# Interface substitutions in a minibinder against a Synechococcaceae nucleotidyltransferase

Target nucleotidyltransferase: MTASQPPTLQQLSQLAPKLQALIAAHGGRDLRVFGSVLHGTAANQSDVDLLVDFPGSPSFEQYMDLKLALEDLLNARVDLVTRRGLRPELRQRIEQEALPLA

Starting 85-residue minibinder: SEERREERREERRERRRERRREWYRLNFEEGAIDYDEGFGFEGVKPKPKSVKQAKAVLKLAKDVDLTKSERAFVRGLKDFVKQNQ

Here is the predicted structure of the unmutated complex.
């Protein structure tokens, strides 16, 4: 029995305290969702698109540890982008659309 | 037994996670991605230093369960190889 559906937006909202604790434990803050899960168009095998902010410059290991931990919690693949990793041409759109999960 | 089958599945999942971490490290540390202050593949165009580097990244990608943005990045690497061979 393998879960193939990403979490819904409602399910992400219900996990907010766990998500907040998880990102804080890894040095992140301000976790947001965007993309198909936000818009209710996610299908089986869809990734969860998440935006996170790190104060300062996170190490590669810090980023990867958080990404993998989020995948474990959500039982889904996670496309994790840091705020500083957003390309300039995408930043306005994604920051406008992304919904805080706090 | 079912316990042994589940144990083998868990080992395969861990191996796949390790390969994904290795693939990420190759892209960020070996320069296929120009990252300065952040991480993520959303909207990122590959900038490999050579066809050889691009092929190395592509070879590892075959064993990695990629997200949508990572697949778009891989497609860009394939295009680079085609245009520069």
């Amino acid at each position: 029995m393998t879960a193939s559906q990403p979490p819904t937006l409602q399910q992400l909202s219900q996990l907010a305290p766990k998500l907040q604790a998880l990102i804080a434990a890894h040095g992140g803050r301000d976790l947001r969702v965007f993309g198909s899960v936000l818009h209710g168009t996610a299908a089986n095998q869809s990734d969860v698109d998440l935006l996170v902010d790190f104060p300062g410059s996170p190490s590669f290991e810090q980023y990867m540890d958080l990404k993998l931990a989020l995948e474990d919690l959500l039982n889904a693949r996670v496309d994790l982008v840091t705020r500083r990793g957003l390309r300039p041409e995408l930043r306005q759109r994604i920051e406008q659309e992304a919904l805080p999960l706090a | 037994s079912e316990e042994r089958r589940e144990e083998r599945r868990e080992e395969r999942r861990e191996r796949r996670r390790e390969r994904r971490r290795e693939w990420y490290r190759l892209n960020f540390e070996e320069g296929a991605i120009d990252y300065d202050e952040g991480f993520g593949f959303e909207g990122v165009k590959p900038k490999p230093k050579s066809v050889k580097q691009a092929k190395a990244v592509l070879k590892l990608a075959k064993d990695v369960d990629l997200t949508k943005s990572e697949r778009a990045f891989v497609r860009g690497l394939k295009d680079f190889v085609k245009q520069n061979q």

The binder's first helix lies against a target helix bearing Phe60, Tyr63 and Met64, and its arginines pair with target Glu61, Asp65, Glu71 and Asp72. The following binder loop reaches target Thr82 and Phe34, while the region around the start of the third helix meets target Asp47, Arg77 and Asp79. All structures and effects described here are computational predictions for the interface, not measurements. Each variant is built on, and compared with, the best design so far, called the working design.

## The loop after the first helix, and the second helix

Glu42→Leu replaces a binder loop residue that rests against target Phe34, close to the like charges of Asp49 and Asp79. Predicted affinity is higher, and the variant becomes the working design. Leu42 keeps the Phe34 contact and adds target Leu90 and Ile94, although binder Glu37 stops packing against target Arg84. Leucine probably suits this hydrophobic patch while also relieving charge repulsion.

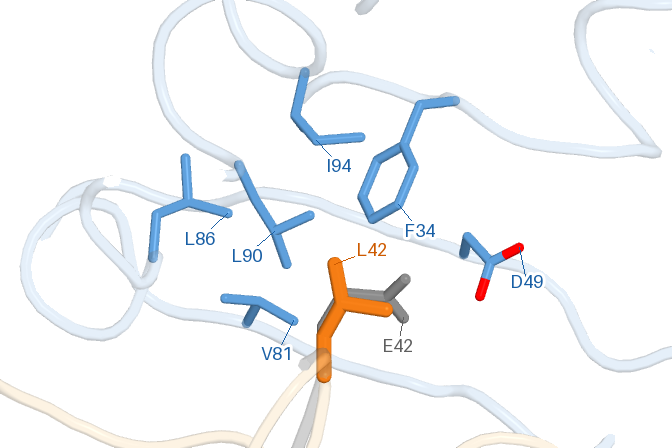
Glu42→Leu, with the old side chain in gray, the new one in orange, and target residues including Phe34, Asp49, Leu90 and Ile94 in blue. Here and below, any dashes link polar atoms that lie close in one sampled model; the text goes by what most predictions agree on, which may be fewer bonds.

Lys45→Glu reverses the charge of a binder loop residue with no stable target contact. The prediction is essentially unchanged, and the variant is set aside. Glu45 also makes no lasting contact, which may explain the indifference.

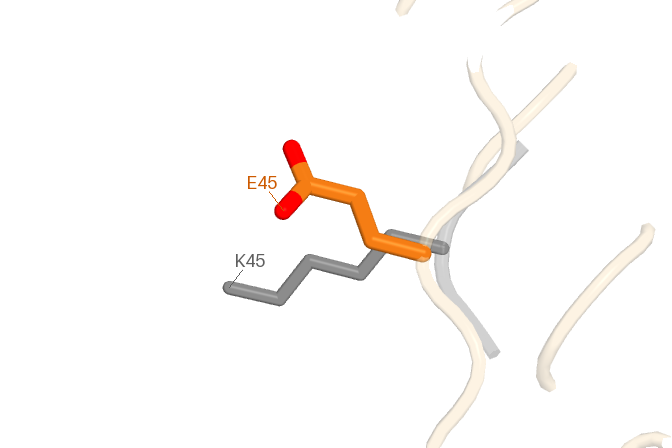
Lys45→Glu, with no target residue near enough to be drawn.

Lys45→Glu/Ala56→Lys/Val57→Ile combines that reversal with two substitutions in the second helix, all at positions without steady contact with the target. The calculation favors this variant, and all three are carried forward. None of the new residues engages the target, so contacts do not explain the gain. Since Glu45 alone is neutral, the helix substitutions probably contribute, but their roles cannot be separated.

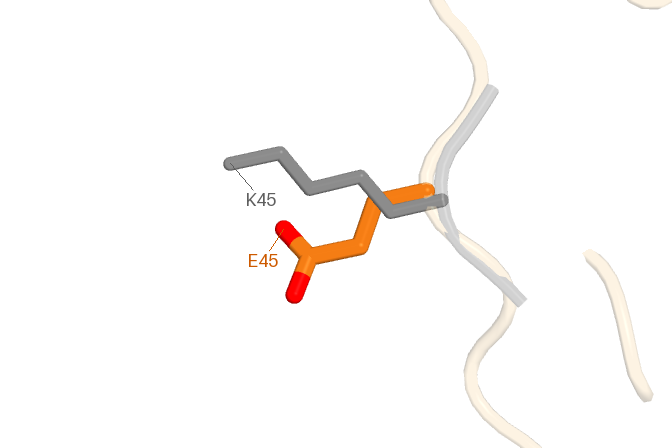
Lys45→Glu in the triple variant, with no target residue within drawing range.

## The first helix and the flanking loops

Arg17→Glu alters a binder residue that lies against target Leu68 and forms a salt bridge with Asp72. The predicted effect is negative, so Arg17 stays. Glu17 loses these contacts and puts a negative charge beside Asp72, a plausible cost in this background.

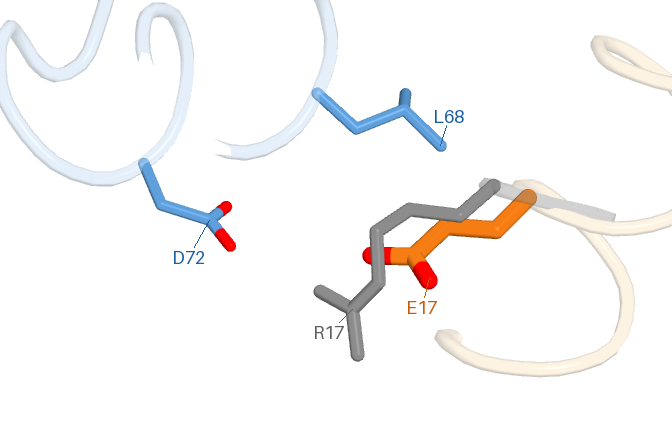
Arg17→Glu beside target Leu68 and Asp72.

Arg17→Asn/Tyr35→Trp/Leu42→Asp changes the same arginine, a tyrosine touching target Arg87, and the leucine on target Phe34, Leu90 and Ile94. Predicted affinity is lower, and the variant is dropped. Asn17 keeps the Leu68 contact without the salt bridge, Trp35 has no stable partner, and Asp42 only grazes the hydrophobic patch. Returning an acid to that patch is probably unfavorable, though any of the three substitutions could contribute.

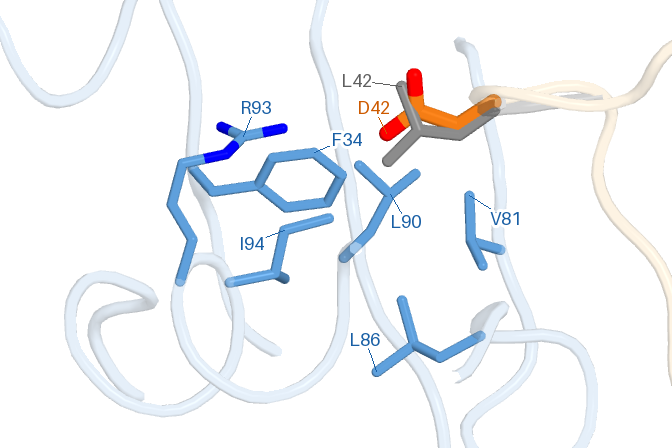
Leu42→Asp among target Phe34, Val81, Leu86, Leu90, Arg93 and Ile94.

Asp65→Thr replaces a binder loop residue that both packs and pairs its charge with target Arg77. The calculation shows no clear preference, and the working design stands. Thr65 retains the packing without the salt bridge, while binder Val44 gains contact with target Arg87. The charge pair therefore appears dispensable, or its loss is offset.

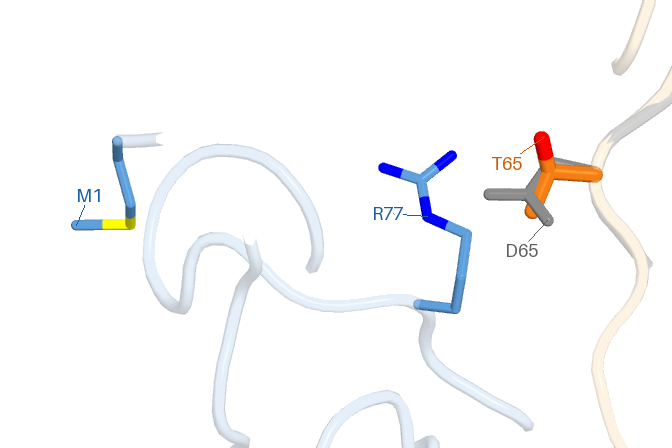
Asp65→Thr near target Met1 and Arg77.

In Arg16→Asn/Arg25→Glu/Glu37→Asp, the original Arg16 brushes target Met1, Arg25 touches target Phe60 and pairs with Glu61, and Glu37 now pairs with target Arg84. The variant is disfavored by the calculation and is not kept. Asn16 has no steady contact, Glu25 retains only Phe60, and Asp37 scarcely reaches Arg84. Binder Arg21 also loses hold of target Phe60 and Glu61. The lost salt bridges are a likely cause, but no single substitution is isolated.

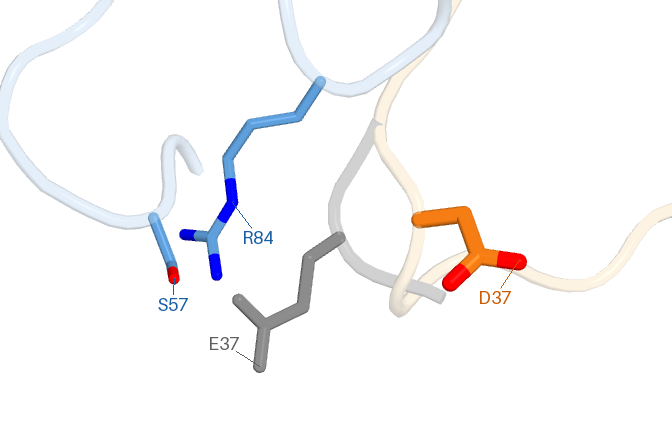
Glu37→Asp with target Ser57 and Arg84.

Arg20→Tyr/Glu29→Ser/Thr67→His spans two parts of the site. Binder Arg20 touches target Met64 and pairs with Glu71 near the like charge of Lys67; binder Glu29 touches target Phe60; and binder Thr67 sits against target Asp47 and Asp79, hydrogen-bonding to the latter. Predicted affinity is far lower, and the variant is discarded.

Tyr20 keeps only the Met64 contact, and Ser29 disengages. His67 adds hydrogen bonds to target Lys67, Glu71 and the Val78 backbone, but binder Tyr24 loses its hydrogen bond to target Lys67, and the backbone of binder Ser69 loses its bond to target Asp79. The larger histidine may disturb this polar network, although its effect cannot be separated from the other losses.

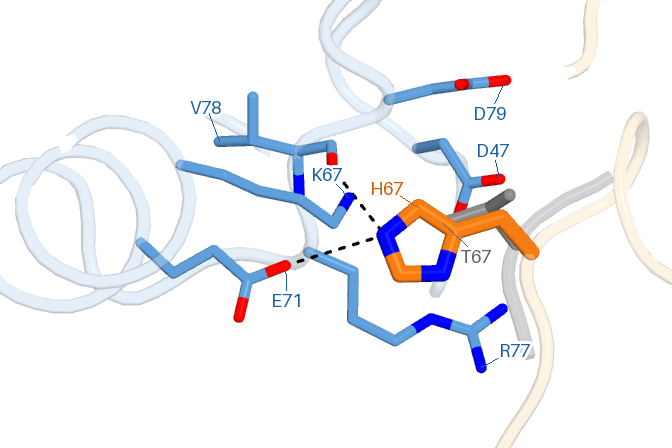
Thr67→His among target Asp47, Lys67, Glu71, Arg77, Val78 and Asp79.

Asn27→Ile changes a first-helix residue that has no persistent target contact. The predicted effect is positive, and Ile27 joins the working design. It makes no steady contact either, but binder Asp34 gains a salt bridge with target Arg87, and binder Tyr35 gains packing against target Leu86. Meanwhile, Leu42 loses target Leu90, Ser69 loses its backbone bond to target Asp79, and Glu29 approaches the like charge of target Glu61. The benefit is presumably indirect, perhaps through repositioning of the loop.

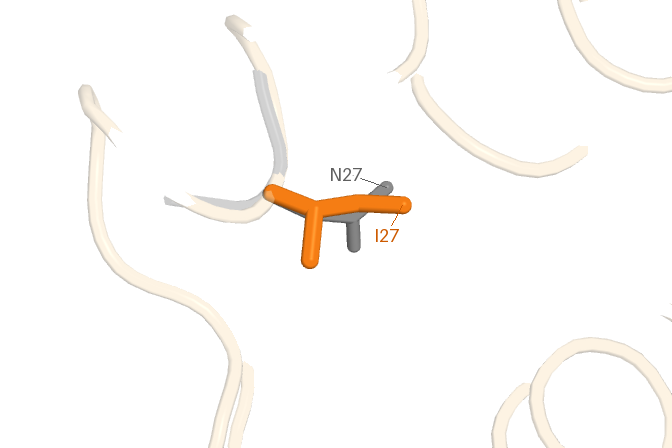
Asn27→Ile, with no target residue close enough to appear.

Arg17→Glu is next applied to this working design, where the arginine still touches target Leu68 and pairs with Asp72. Predicted affinity is about the same, and Arg17 is retained. Glu17 again sits near Asp72 but now keeps the Leu68 contact, while binder Phe28 loses target Phe60. The cost of this charge reversal apparently depends on the surrounding design.

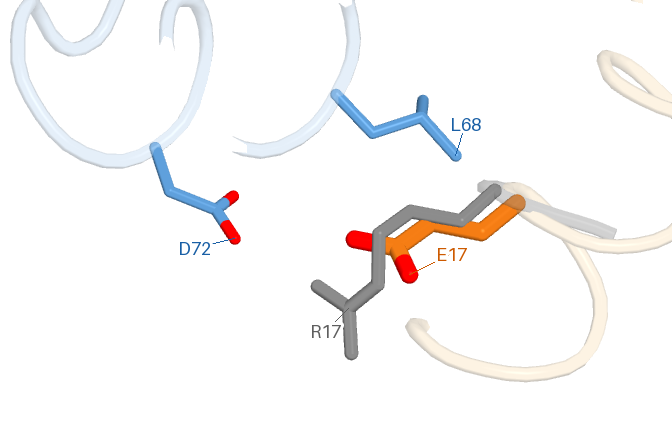
Arg17→Glu with target Leu68 and Asp72.

In Arg21→Phe/Tyr35→Ser/Ser69→Arg, the original Arg21 covers target Phe60 and Met64 and pairs with target Glu61 and Asp65. Tyr35 lies along target Gly85 to Pro88, and Ser69 hydrogen-bonds to target Asp79. The calculation disfavors the combination, which is dropped. Phe21 preserves the packing without the salt bridges, Ser35 disengages, and Arg69 pairs with target Asp49 and Asp79. Binder Arg25 also loses its bridge to target Glu61, and binder Gly43 its backbone bond to target Arg87. Together these losses seem to outweigh the new charge pairs.

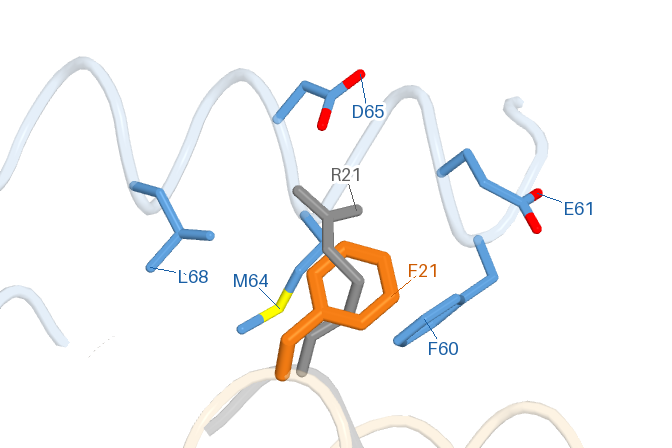
Arg21→Phe against target Phe60, Glu61, Met64, Asp65 and Leu68.

## The binder loop near target Thr82 and Arg84

Phe39→His replaces a binder ring nestled among target Pro58, Ser59, Phe60, Tyr63 and Thr82, at a position whose backbone hydrogen-bonds to Thr82. Predicted affinity is lower, so Phe39 stays. His39 keeps the backbone bonds but packs only against Phe60 and Tyr63. Binder Phe28 loses target Phe60, although Tyr35 gains hydrogen bonds to target Leu86 and Arg91. The smaller, more polar ring probably fills the site less well.

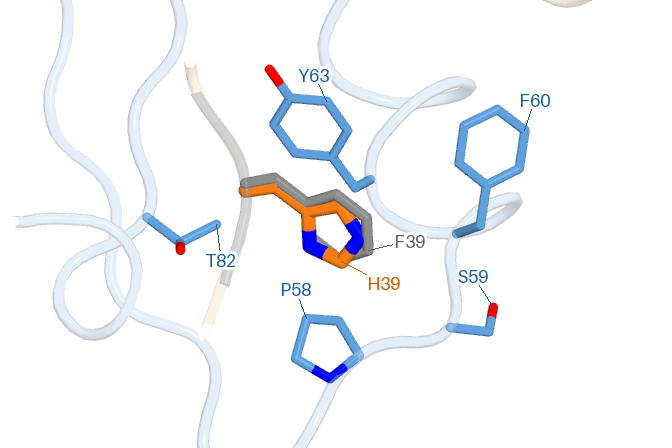
Phe39→His among target Pro58, Ser59, Phe60, Tyr63 and Thr82.

Phe39→Tyr adds a hydroxyl to the ring in that same site. The predicted effect is neutral, leaving the working design unchanged. Tyr39 preserves the phenylalanine's contacts and adds a hydrogen bond to the backbone of target Phe60. That bond may only repay the cost of removing the hydroxyl from water.

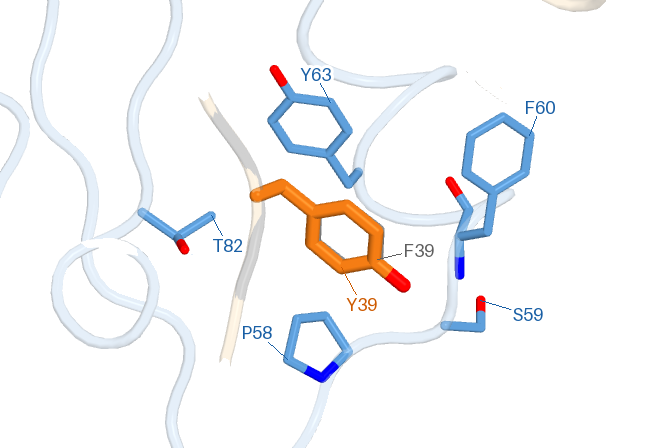
Phe39→Tyr among target Pro58, Ser59, Phe60, Tyr63 and Thr82.

Glu37→Gln neutralizes a binder residue that by now only skims target Arg84. The calculation finds little difference, and Glu37 remains. Gln37 is equally peripheral, suggesting that the charge matters little in this arrangement.

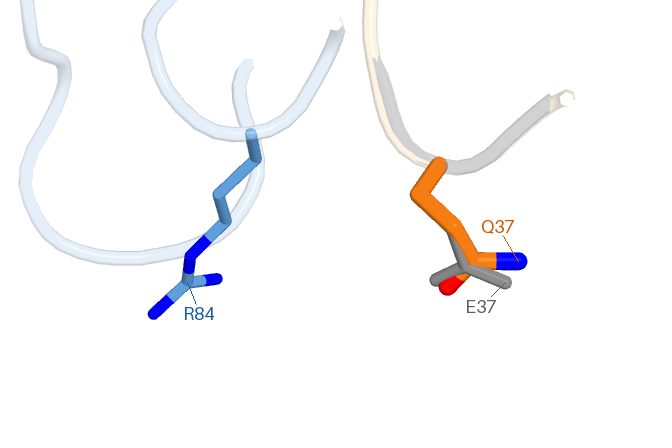
Glu37→Gln beside target Arg84.

## Contacts with target Asp47, Phe60 and the Arg87 loop

Lys68→Arg changes a third-helix residue whose backbone hydrogen-bonds to target Asp47. Predicted affinity holds level, and the substitution is not adopted. Arg68 makes the same bond, as expected for a main-chain interaction, while binder Phe28 loses contact with target Phe60.

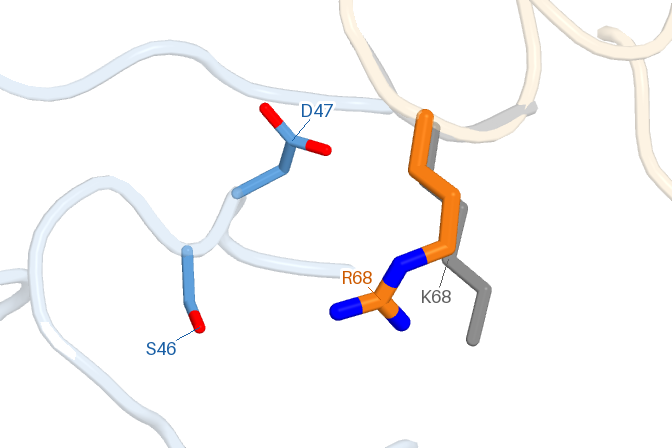
Lys68→Arg near target Ser46 and Asp47.

Phe28→Ile/Glu29→Thr/Tyr35→Phe alters two binder residues on target Phe60, with Glu29 also near Glu61, and the tyrosine along target Gly85 to Pro88. The predicted effect is negative, and the variant is not kept. Ile28 still touches Phe60, but Thr29 and Phe35 have no stable contacts, and binder Asp34 loses its bridge to target Arg87, among other shifts. The tyrosine hydroxyl may help seat the loop, although position 35 is never changed alone.

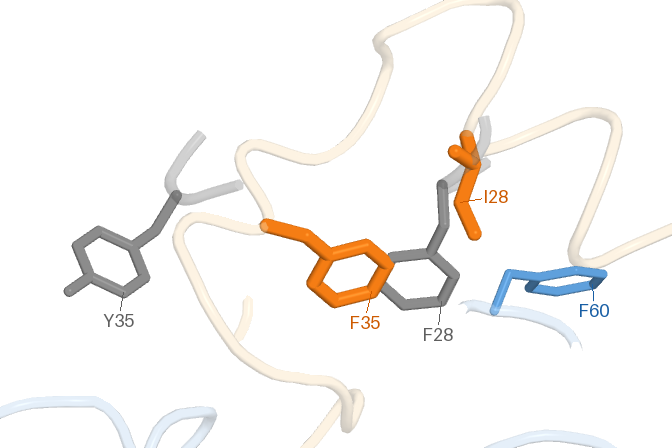
Tyr35→Phe and Phe28→Ile with target Phe60, the old binder overlaid on the new pose.

## The whole interface

The best design carries Asn27→Ile/Glu42→Leu/Lys45→Glu/Ala56→Lys/Val57→Ile. Its predicted affinity is far higher than that of the starting design, and its interface is modelled with confidence.

Final sequence: SEERREERREERRERRRERRREWYRLIFEEGAIDYDEGFGFLGVEPKPKSVKQAKKILKLAKDVDLTKSERAFVRGLKDFVKQNQ

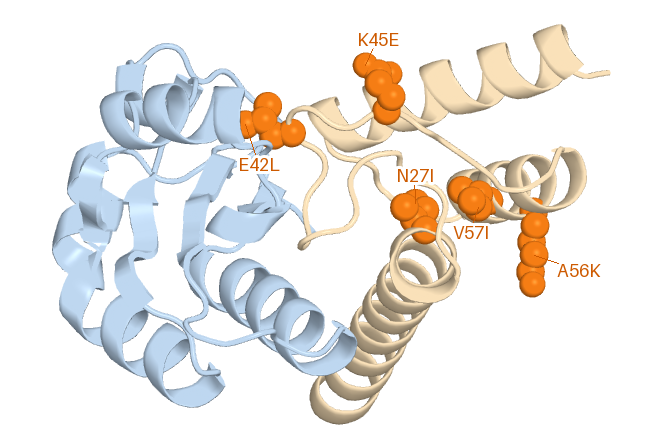
The final complex, with the target in pale blue, the binder in pale orange, and side chains that differ from the start as orange spheres.

The predictions favor a hydrophobic side chain such as leucine at binder position 42, facing target Phe34 and Ile94, and phenylalanine or tyrosine at 39, with its backbone bonded to target Thr82. In the favored first helix, Tyr24 covers the surface around target Phe60, and arginines at 20, 21 and 25 meet the target's acids. Binder Tyr35 lies along the target's Arg87 loop, and the small polar Thr67 and Ser69 bond to target Asp79. Support for these latter positions is less direct, since Tyr24 is never varied and the others change only in combination.

The calculations argue against an acid at binder position 42, histidine at 39, and combinations that strip the first helix of salt bridges or dislodge Tyr35. Glutamate at 17 is at best neutral. The single substitutions tried at 37, 65 and 68 are tolerated, and changes away from direct contact, such as isoleucine at 27, can also raise predicted affinity.